Designing a nanobody against thioredoxin

How does a binder hold on to a surface where small polar groups, exposed backbone and nonpolar patches lie side by side? Each polar group it covers must give up water and find a new partner, while each nonpolar patch calls for a matching shape. That is the problem posed by this site on thioredoxin from Eubacteriales, a small redox protein, and our binder is a nanobody. All structures and outcomes here are computed, so experiments might tell a different story.

The target sequence: MAERIHAGDFDSKVLADGTFALVDFYSDSCVPCKRMSPVLAELEESYAGKLYVGKVNIAYEPELVEKYEVSSAPTLVFFKDGKEIQRLTGVQKKADLEKFISENV

The starting nanobody: QVQLQESGGGLVQAGGSLRLSCAASRSTFGIVEVNWYRQPPGMQRELVATITNDGDIDYADSVKGRFTISRDRARNTVYLQMNSLKPEDTGVYYCNAEEDSENGDEEYLYWGQGTQVTVSS

The two are predicted to dock like this:
Amino acid sequence: MAERIHAGDFDSKVLADGTFALVDFYSDSCVPCKRMSPVLAELEESYAGKLYVGKVNIAYEPELVEKYEVSSAPTLVFFKDGKEIQRLTGVQKKADLEKFISENV
Amino acid sequence: QVQLQESGGGLVQAGGSLRLSCAASRSTFGIVEVNWYRQPPGMQRELVATITNDGDIDYADSVKGRFTISRDRARNTVYLQMNSLKPEDTGVYYCNAEEDSENGDEEYLYWGQGTQVTVSS
Repeated sequence: MAERIHAGDFDSKVLADGTFALVDFYSDSCVPCKRMSPVLAELEESYAGKLYVGKVNIAYEPELVEKYEVSSAPTLVFFKDGKEIQRLTGVQKKADLEKFISENV
Repeated sequence: QVQLQESGGGLVQAGGSLRLSCAASRSTFGIVEVNWYRQPPGMQRELVATITNDGDIDYADSVKGRFTISRDRARNTVYLQMNSLKPEDTGVYYCNAEEDSENGDEEYLYWGQGTQVTVSS
């Protein structure tokens, strides 16, 4: 299960040099967000040690929502070596995410 | 784009009542859920009440029986009636609306600026 990240630990977990991360910006009431949970769990298992998978609850992390300008959910953001490298909004198919992941591992 | 504006906050004595309004800038046909959150001084934001497009309603345990959420679709407004107010209800109250995208794969998120509620003993 993807680790819940808060504003206070985001930089160290997501933006560290040498880190490849996928962050799911979600809310508890977001119905389409629920469809991403099993996909993210599978990716976390498949890419353990190669990809950090985390999640941010947008209702409770206004600083991160503002910083990353998140205006819809789910919003999936890839970070590599401390920089945003790709952003996808809405529900994503596992195969589409895996194609991008394979190009960056 | 929907803009949300809260109003109705203010200073009230413990045991008193306030009604908050969350007015939307246009028709809310696509809005599937409206939520009230509050942020007490020095604390994290917490969910207070929810009303869905289907009319399902939920409340935080701390406000059940004292707060009532309702909606007036003709005025594009959601209300939070707050009765039997306590000092611990003090905080900034924010409304939030969620709107389904056309294809159903995401929800657009709208927040108001907040309205201050202060309950004195």

Residues are numbered sequentially along each chain, without an antibody numbering scheme. Every edit is in the binder, and each variant is compared with the current lead, the best design so far. At the start, the binder's CDR3 loop makes most of the contacts, with help from CDR1 and the framework.

We begin with D105P, E107G and Y108F, all in CDR3, and predicted binding is reduced. In the starting design, binder Asp105 forms a salt bridge with target Arg35 and pairs its backbone with target Val91. Binder Glu107 rests on target Cys30 and Pro32 and hydrogen bonds to the backbone of Val31 and Ala73, while binder Tyr108 only grazes the target. The variant has no reliable pose. Proline lacks a backbone NH and glycine loosens a loop, but we cannot single out one edit.

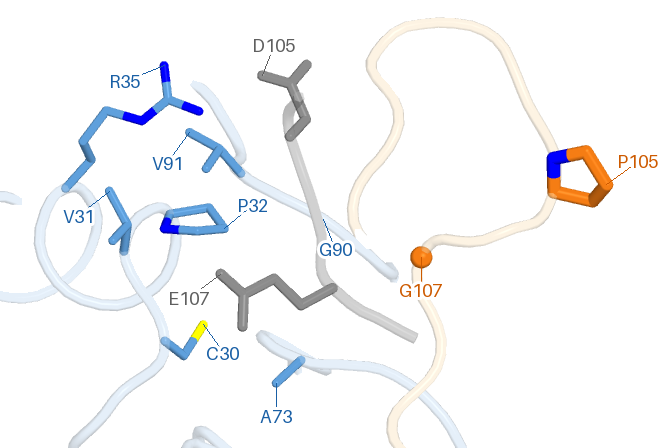
E107G and D105P, laid onto the earlier pose near target Cys30, Pro32, Arg35 and Val91, with old side chains gray, new ones orange and target residues blue. These views use one predicted model apiece and draw its polar contacts as dashes; only those that persist from model to model count as bonds in the text.

Next is L109N, also in CDR3, which is predicted to impair binding. Binder Leu109 lies against target Ile58, Ser71 and Ser72, and shares a backbone hydrogen bond with Ser71. With asparagine, the complex cannot be modelled with confidence. The side chains are similar in size, so a polar amide probably suits this spot poorly.

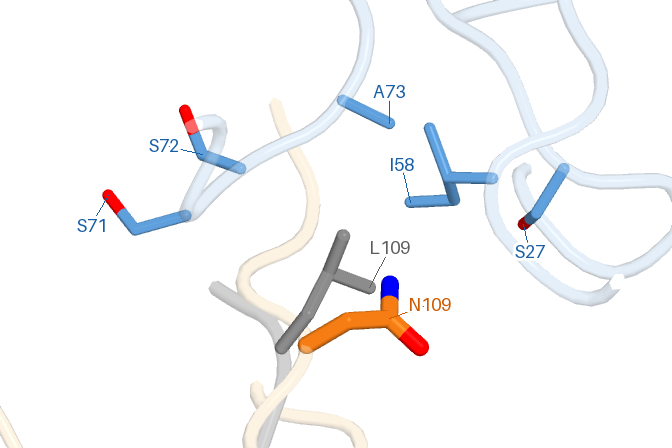
L109N beside target Ile58, Ser71 and Ser72.

With E33A in CDR1, predicted affinity is much higher. Binder Glu33 had a hydrogen bond to target Ser29, which alanine scarcely reaches. But contacts appear elsewhere: binder Tyr37 meets target Pro62, and binder Gln44 and Glu98 hydrogen bond to target Glu63 and Ser27, respectively. Perhaps a carboxylate here costs more in lost water than its bond repays, and removing it lets the binder settle. This becomes the current lead.

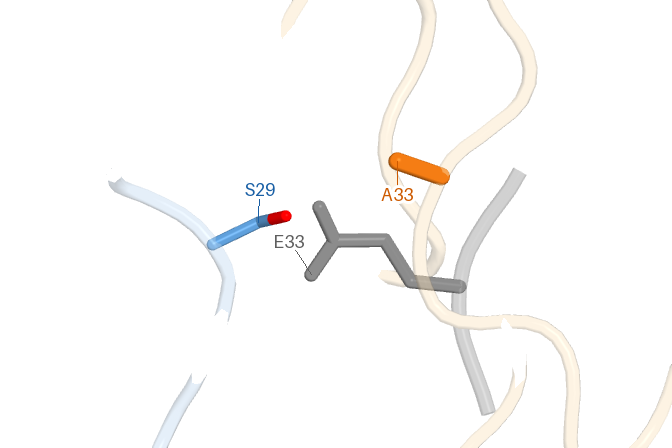
E33A next to target Ser29.

Now E98Y, D105L and L109I arrive together in CDR3, and predicted binding is improved. Binder Glu98 had hydrogen bonds to target Ser27 and Ser29; tyrosine instead lies against Ser27 and Ile58 and bonds to the backbone of Ala59. Binder Glu107 takes over the two serines. Binder Leu105 gives up the salt bridge to target Arg35 but keeps its hold on Val91, and binder Ile109 retains leucine's contacts, which by now include target Val70. Trading charge for packing plausibly helps, though this variant cannot divide the credit. All three edits are carried forward.

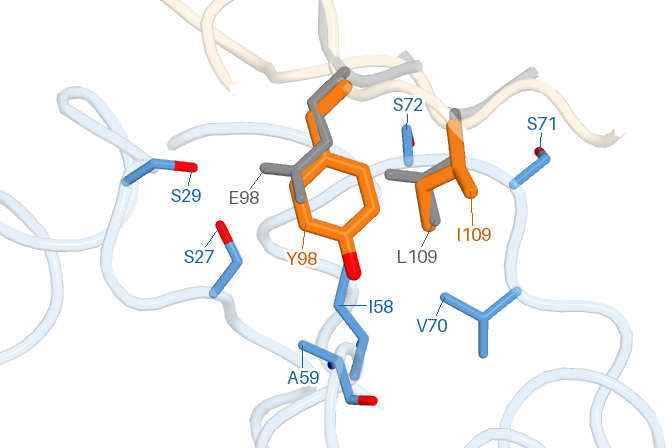
L109I and E98Y among target Ser27, Ile58, Ala59, Val70 and Ser71.

For Y98T, predicted affinity is far lower. Tyrosine's packing and its bond to target Ala59 disappear, and threonine finds no lasting contact. Binder Glu107 also lets go of target Ser29, and binder Ile109 of target Val70. Both side chains carry a hydroxyl, so what seems to matter is the reach and broad face of the ring.

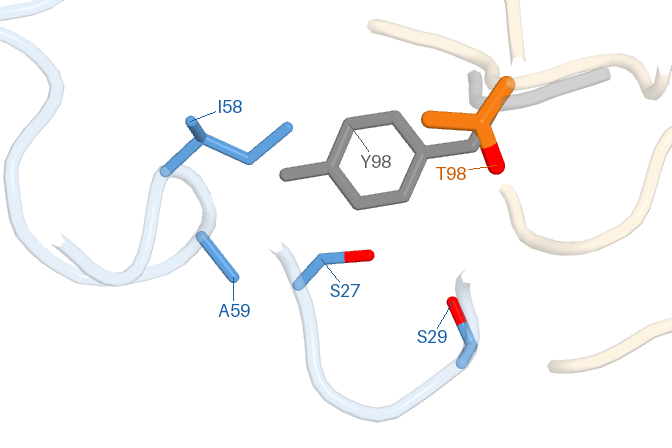
Y98T near target Ser27, Ile58 and Ala59.

L105I leaves predicted binding essentially unchanged. Like leucine, isoleucine leans on target Val91 and keeps the backbone hydrogen bond to it. Binder Val32 gains contact with target Ser29, while binder Arg45 loses target Pro62. Branching appears to matter little here, and the current lead keeps leucine.

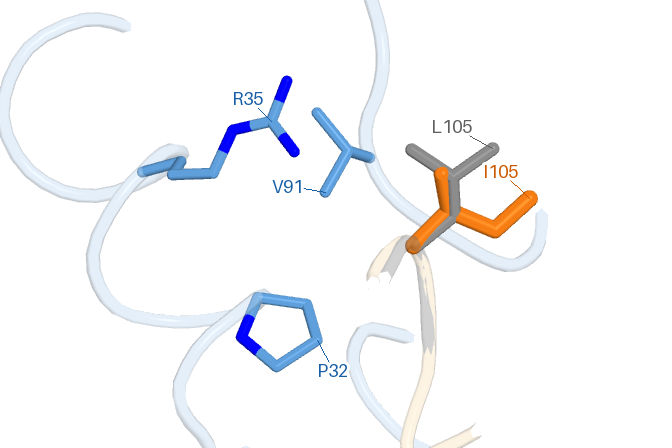
L105I with target Pro32, Arg35 and Val91.

The reversal I109L is predicted to impair binding. Binder Ile109 touches target Ile58, Val70, Ser71 and Ser72, whereas leucine now holds only Ser71. These side chains are isomers, so the likely difference is shape: isoleucine branches closer to the backbone and seems to fit better in this setting. That suggests L109I contributed to the earlier gain.

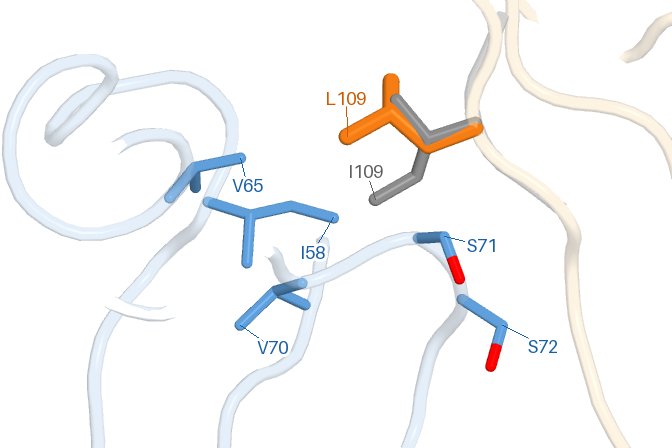
I109L among target Ile58, Val70, Ser71 and Ser72.

With I109D, predicted binding is sharply reduced. In place of isoleucine's snug packing, we get no dependable pose at all. Burying a carboxylate beside target Ile58 and Val70 would be costly, an interpretation that agrees with the asparagine result.

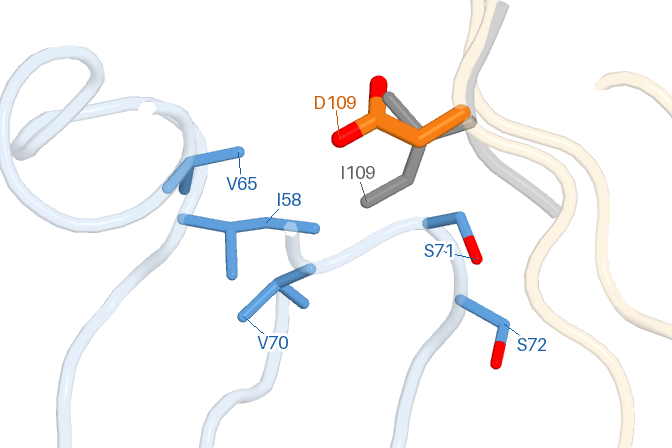
I109D, laid onto the earlier pose near target Ile58, Val70, Ser71 and Ser72.

L105F makes no appreciable difference to predicted affinity. Phenylalanine keeps leucine's contacts with target Val91 and also reaches Arg35, while small gains and a loss occur elsewhere. There seems to be room for a ring, but extra contact need not be an advantage. Leucine stays.

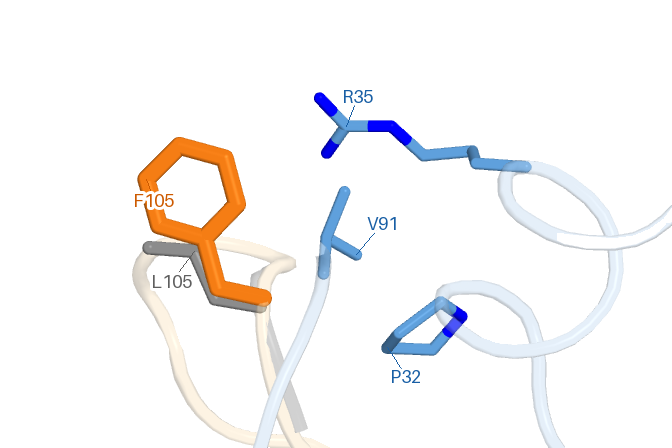
L105F with target Pro32, Arg35 and Val91.

The next variant combines D56S in CDR2 with D100L and I109L in CDR3, and predicted binding is about the same. Binder position 56 has no persistent contact either way. Binder Leu100 reaches target Pro32, where aspartate had no stable partner, and binder Leu109 again holds only target Ser71. Binder Glu107 trades target Ser27 and Ser29 for Val31 and Pro32, and binder Tyr98 loses its bond to target Ala59. Since I109L alone was unfavorable, the other edits may compensate, though we cannot say how. None is kept.

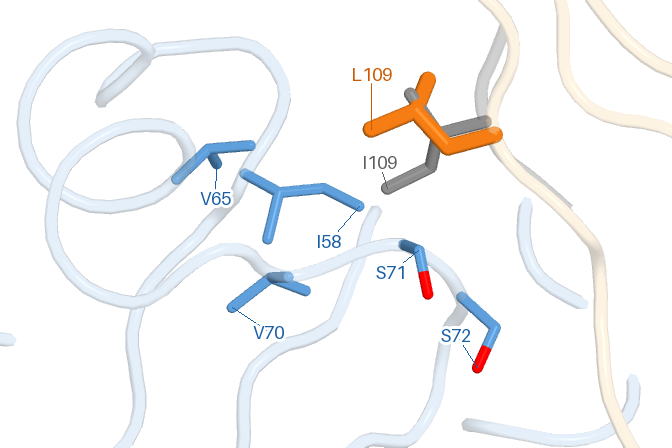
I109L, from the combined variant, among target Ile58, Val70, Ser71 and Ser72.

On its own, D100L also leaves predicted affinity about level. The new leucine again rests on target Pro32, as does binder Glu107. However, binder Tyr98 loses target Ser27 and Ala59, and Glu107 loses its bond to Ser27. The new packing may simply be paid for nearby, and the current lead stands.

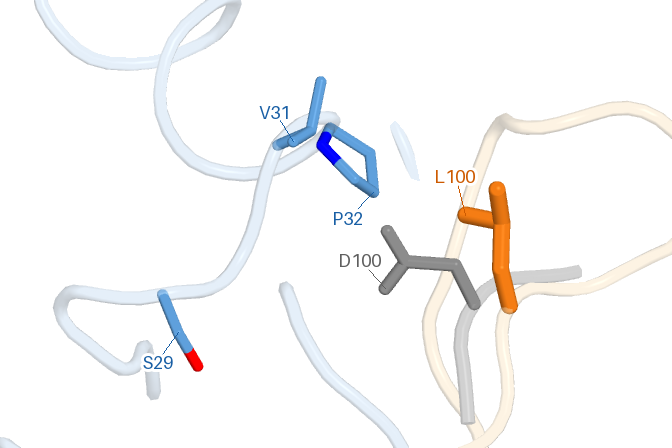
D100L near target Ser29, Val31 and Pro32.

D100Y is predicted to impair binding severely. Tyrosine also reaches target Pro32, and binder Tyr98 and Glu107 suffer the same losses as with leucine. The contacts therefore do not explain why this outcome is so different. The larger ring may strain the loop, but that is conjecture.

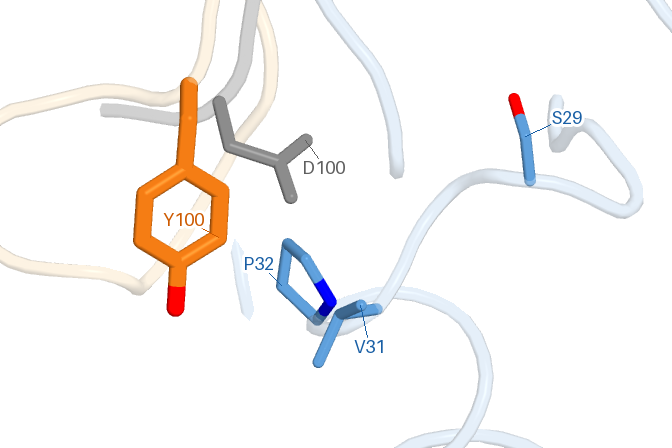
D100Y near target Ser29, Val31 and Pro32.

For G104R in CDR3, predicted affinity is lower. Glycine and arginine alike only brush target Pro32 and Arg35. Despite some added packing elsewhere, binder Tyr98 loses its bond to target Ala59, and binder Glu107 its bonds to target Ser27 and Ser29. Glycine permits backbone angles that other residues resist, so the edit may disturb the shape of the loop.

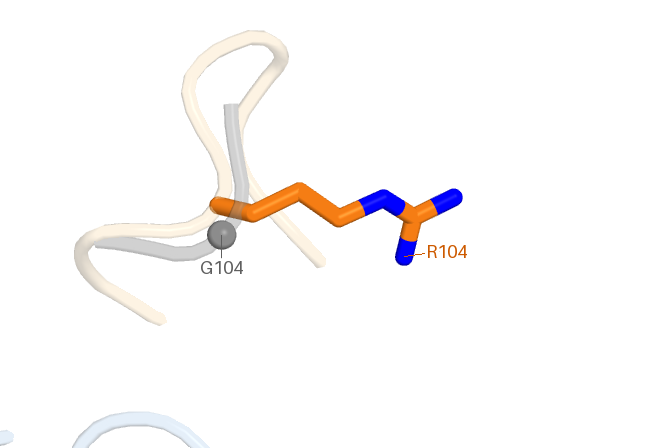
G104R, with no target residue close enough to be drawn.

With E107V, predicted binding is improved. Binder Glu107 had hydrogen bonds to target Ser27 and Ser29 and lay against Cys30. Valine gives up those bonds but nestles against Cys30, Pro32 and Ala73, preserving the backbone hydrogen bond to Ala73. Binder Glu106 also regains contact with target Gly90. A compact nonpolar group probably suits this patch better than a charge that must shed water. This is now the current lead.

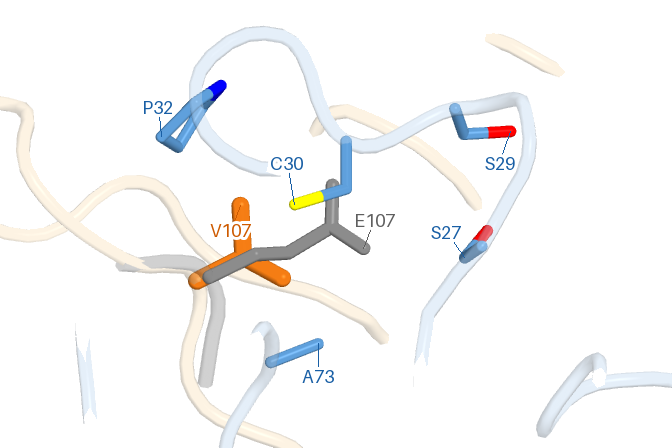
E107V among target Ser27, Ser29, Cys30, Pro32 and Ala73.

I109P is predicted to impair binding greatly. Isoleucine supplied both packing and a backbone hydrogen bond to target Ser71; with proline, no credible pose emerges. Proline is nonpolar, but it cannot donate a backbone hydrogen bond and it restricts the chain, either of which could undo this contact.

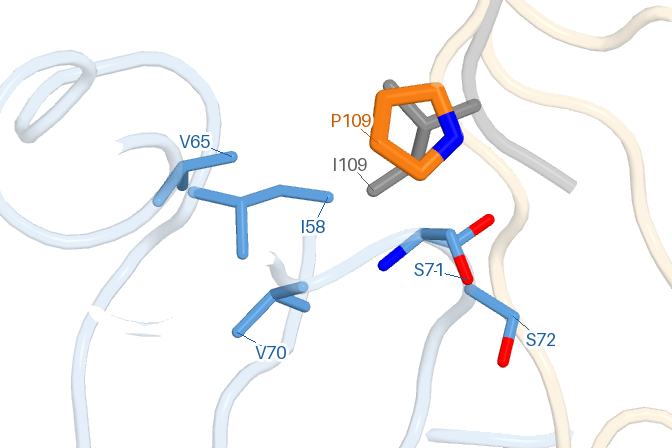
I109P, laid onto the earlier pose near target Ile58, Val70, Ser71 and Ser72.

Predicted binding is reduced with G104F. Glycine only skims target Pro32, and phenylalanine does little more than skim Pro32 and Arg35, so the contacts offer no explanation. With a charged and an aromatic replacement both unfavorable, glycine's small size or backbone freedom is the likeliest reason.

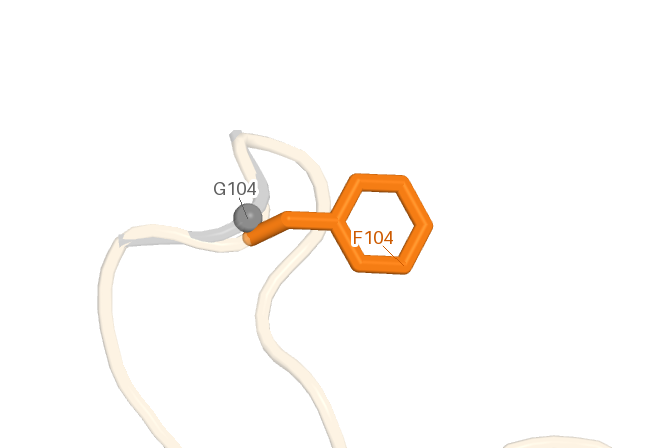
G104F, with no target residue close enough to be drawn.

L105H leaves predicted binding effectively unchanged. Histidine, though more polar than leucine, keeps both the packing and the backbone hydrogen bond with target Val91. The backbone pairing seems to count for more here than the identity of the side chain, and leucine is retained.

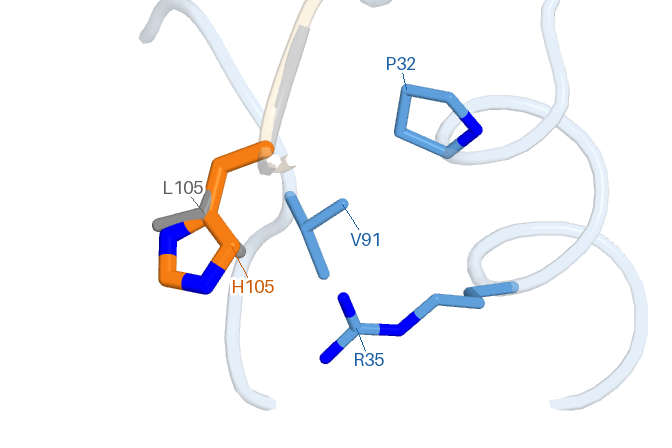
L105H with target Pro32, Arg35 and Val91.

The best design overall carries E33A, E98Y, D105L, E107V and L109I. Its predicted affinity is far higher than that of the start, and its interface is modelled with confidence.

Its sequence: QVQLQESGGGLVQAGGSLRLSCAASRSTFGIVAVNWYRQPPGMQRELVATITNDGDIDYADSVKGRFTISRDRARNTVYLQMNSLKPEDTGVYYCNAYEDSENGLEVYIYWGQGTQVTVSS

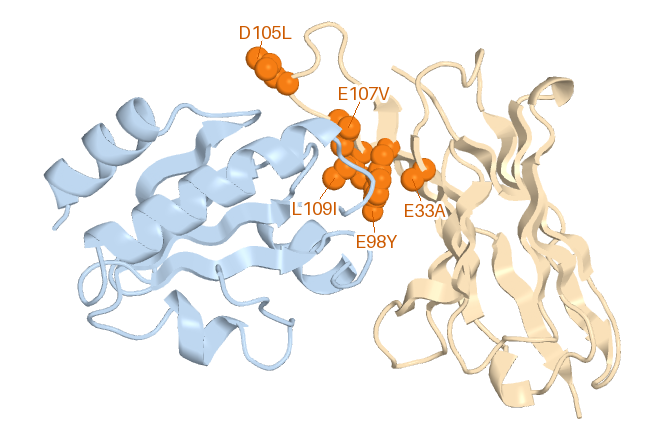
The whole final complex, with the target pale blue, the binder pale orange and side chains that differ from the start as orange spheres.

So what does this target want? The predictions favor a CDR3 that pairs its backbone at binder positions 105, 107 and 109 with target Val91, Ala73 and Ser71, respectively. They favor valine at 107 against target Cys30 and Pro32, isoleucine at 109 against target Ile58 and Val70, and tyrosine at 98, reaching target Ile58 and the backbone of Ala59. Binder position 105 accepts leucine, isoleucine, phenylalanine or histidine, while position 33 does better with alanine than glutamate. Binder Glu106 adds a hydrogen bond to target Ser72, and framework residues Tyr37, Arg45 and Leu47 cover target Ala59, Tyr60 and Pro62, although edits to these were not tested.

The predictions argue against asparagine, aspartate or proline at binder position 109, shrinking Tyr98 to threonine, tyrosine at 100, and bulky replacements for Gly104. Overall, they favor preserved backbone hydrogen bonds and well-fitted, uncharged side chains over carboxylates aimed at target Ser27 and Ser29.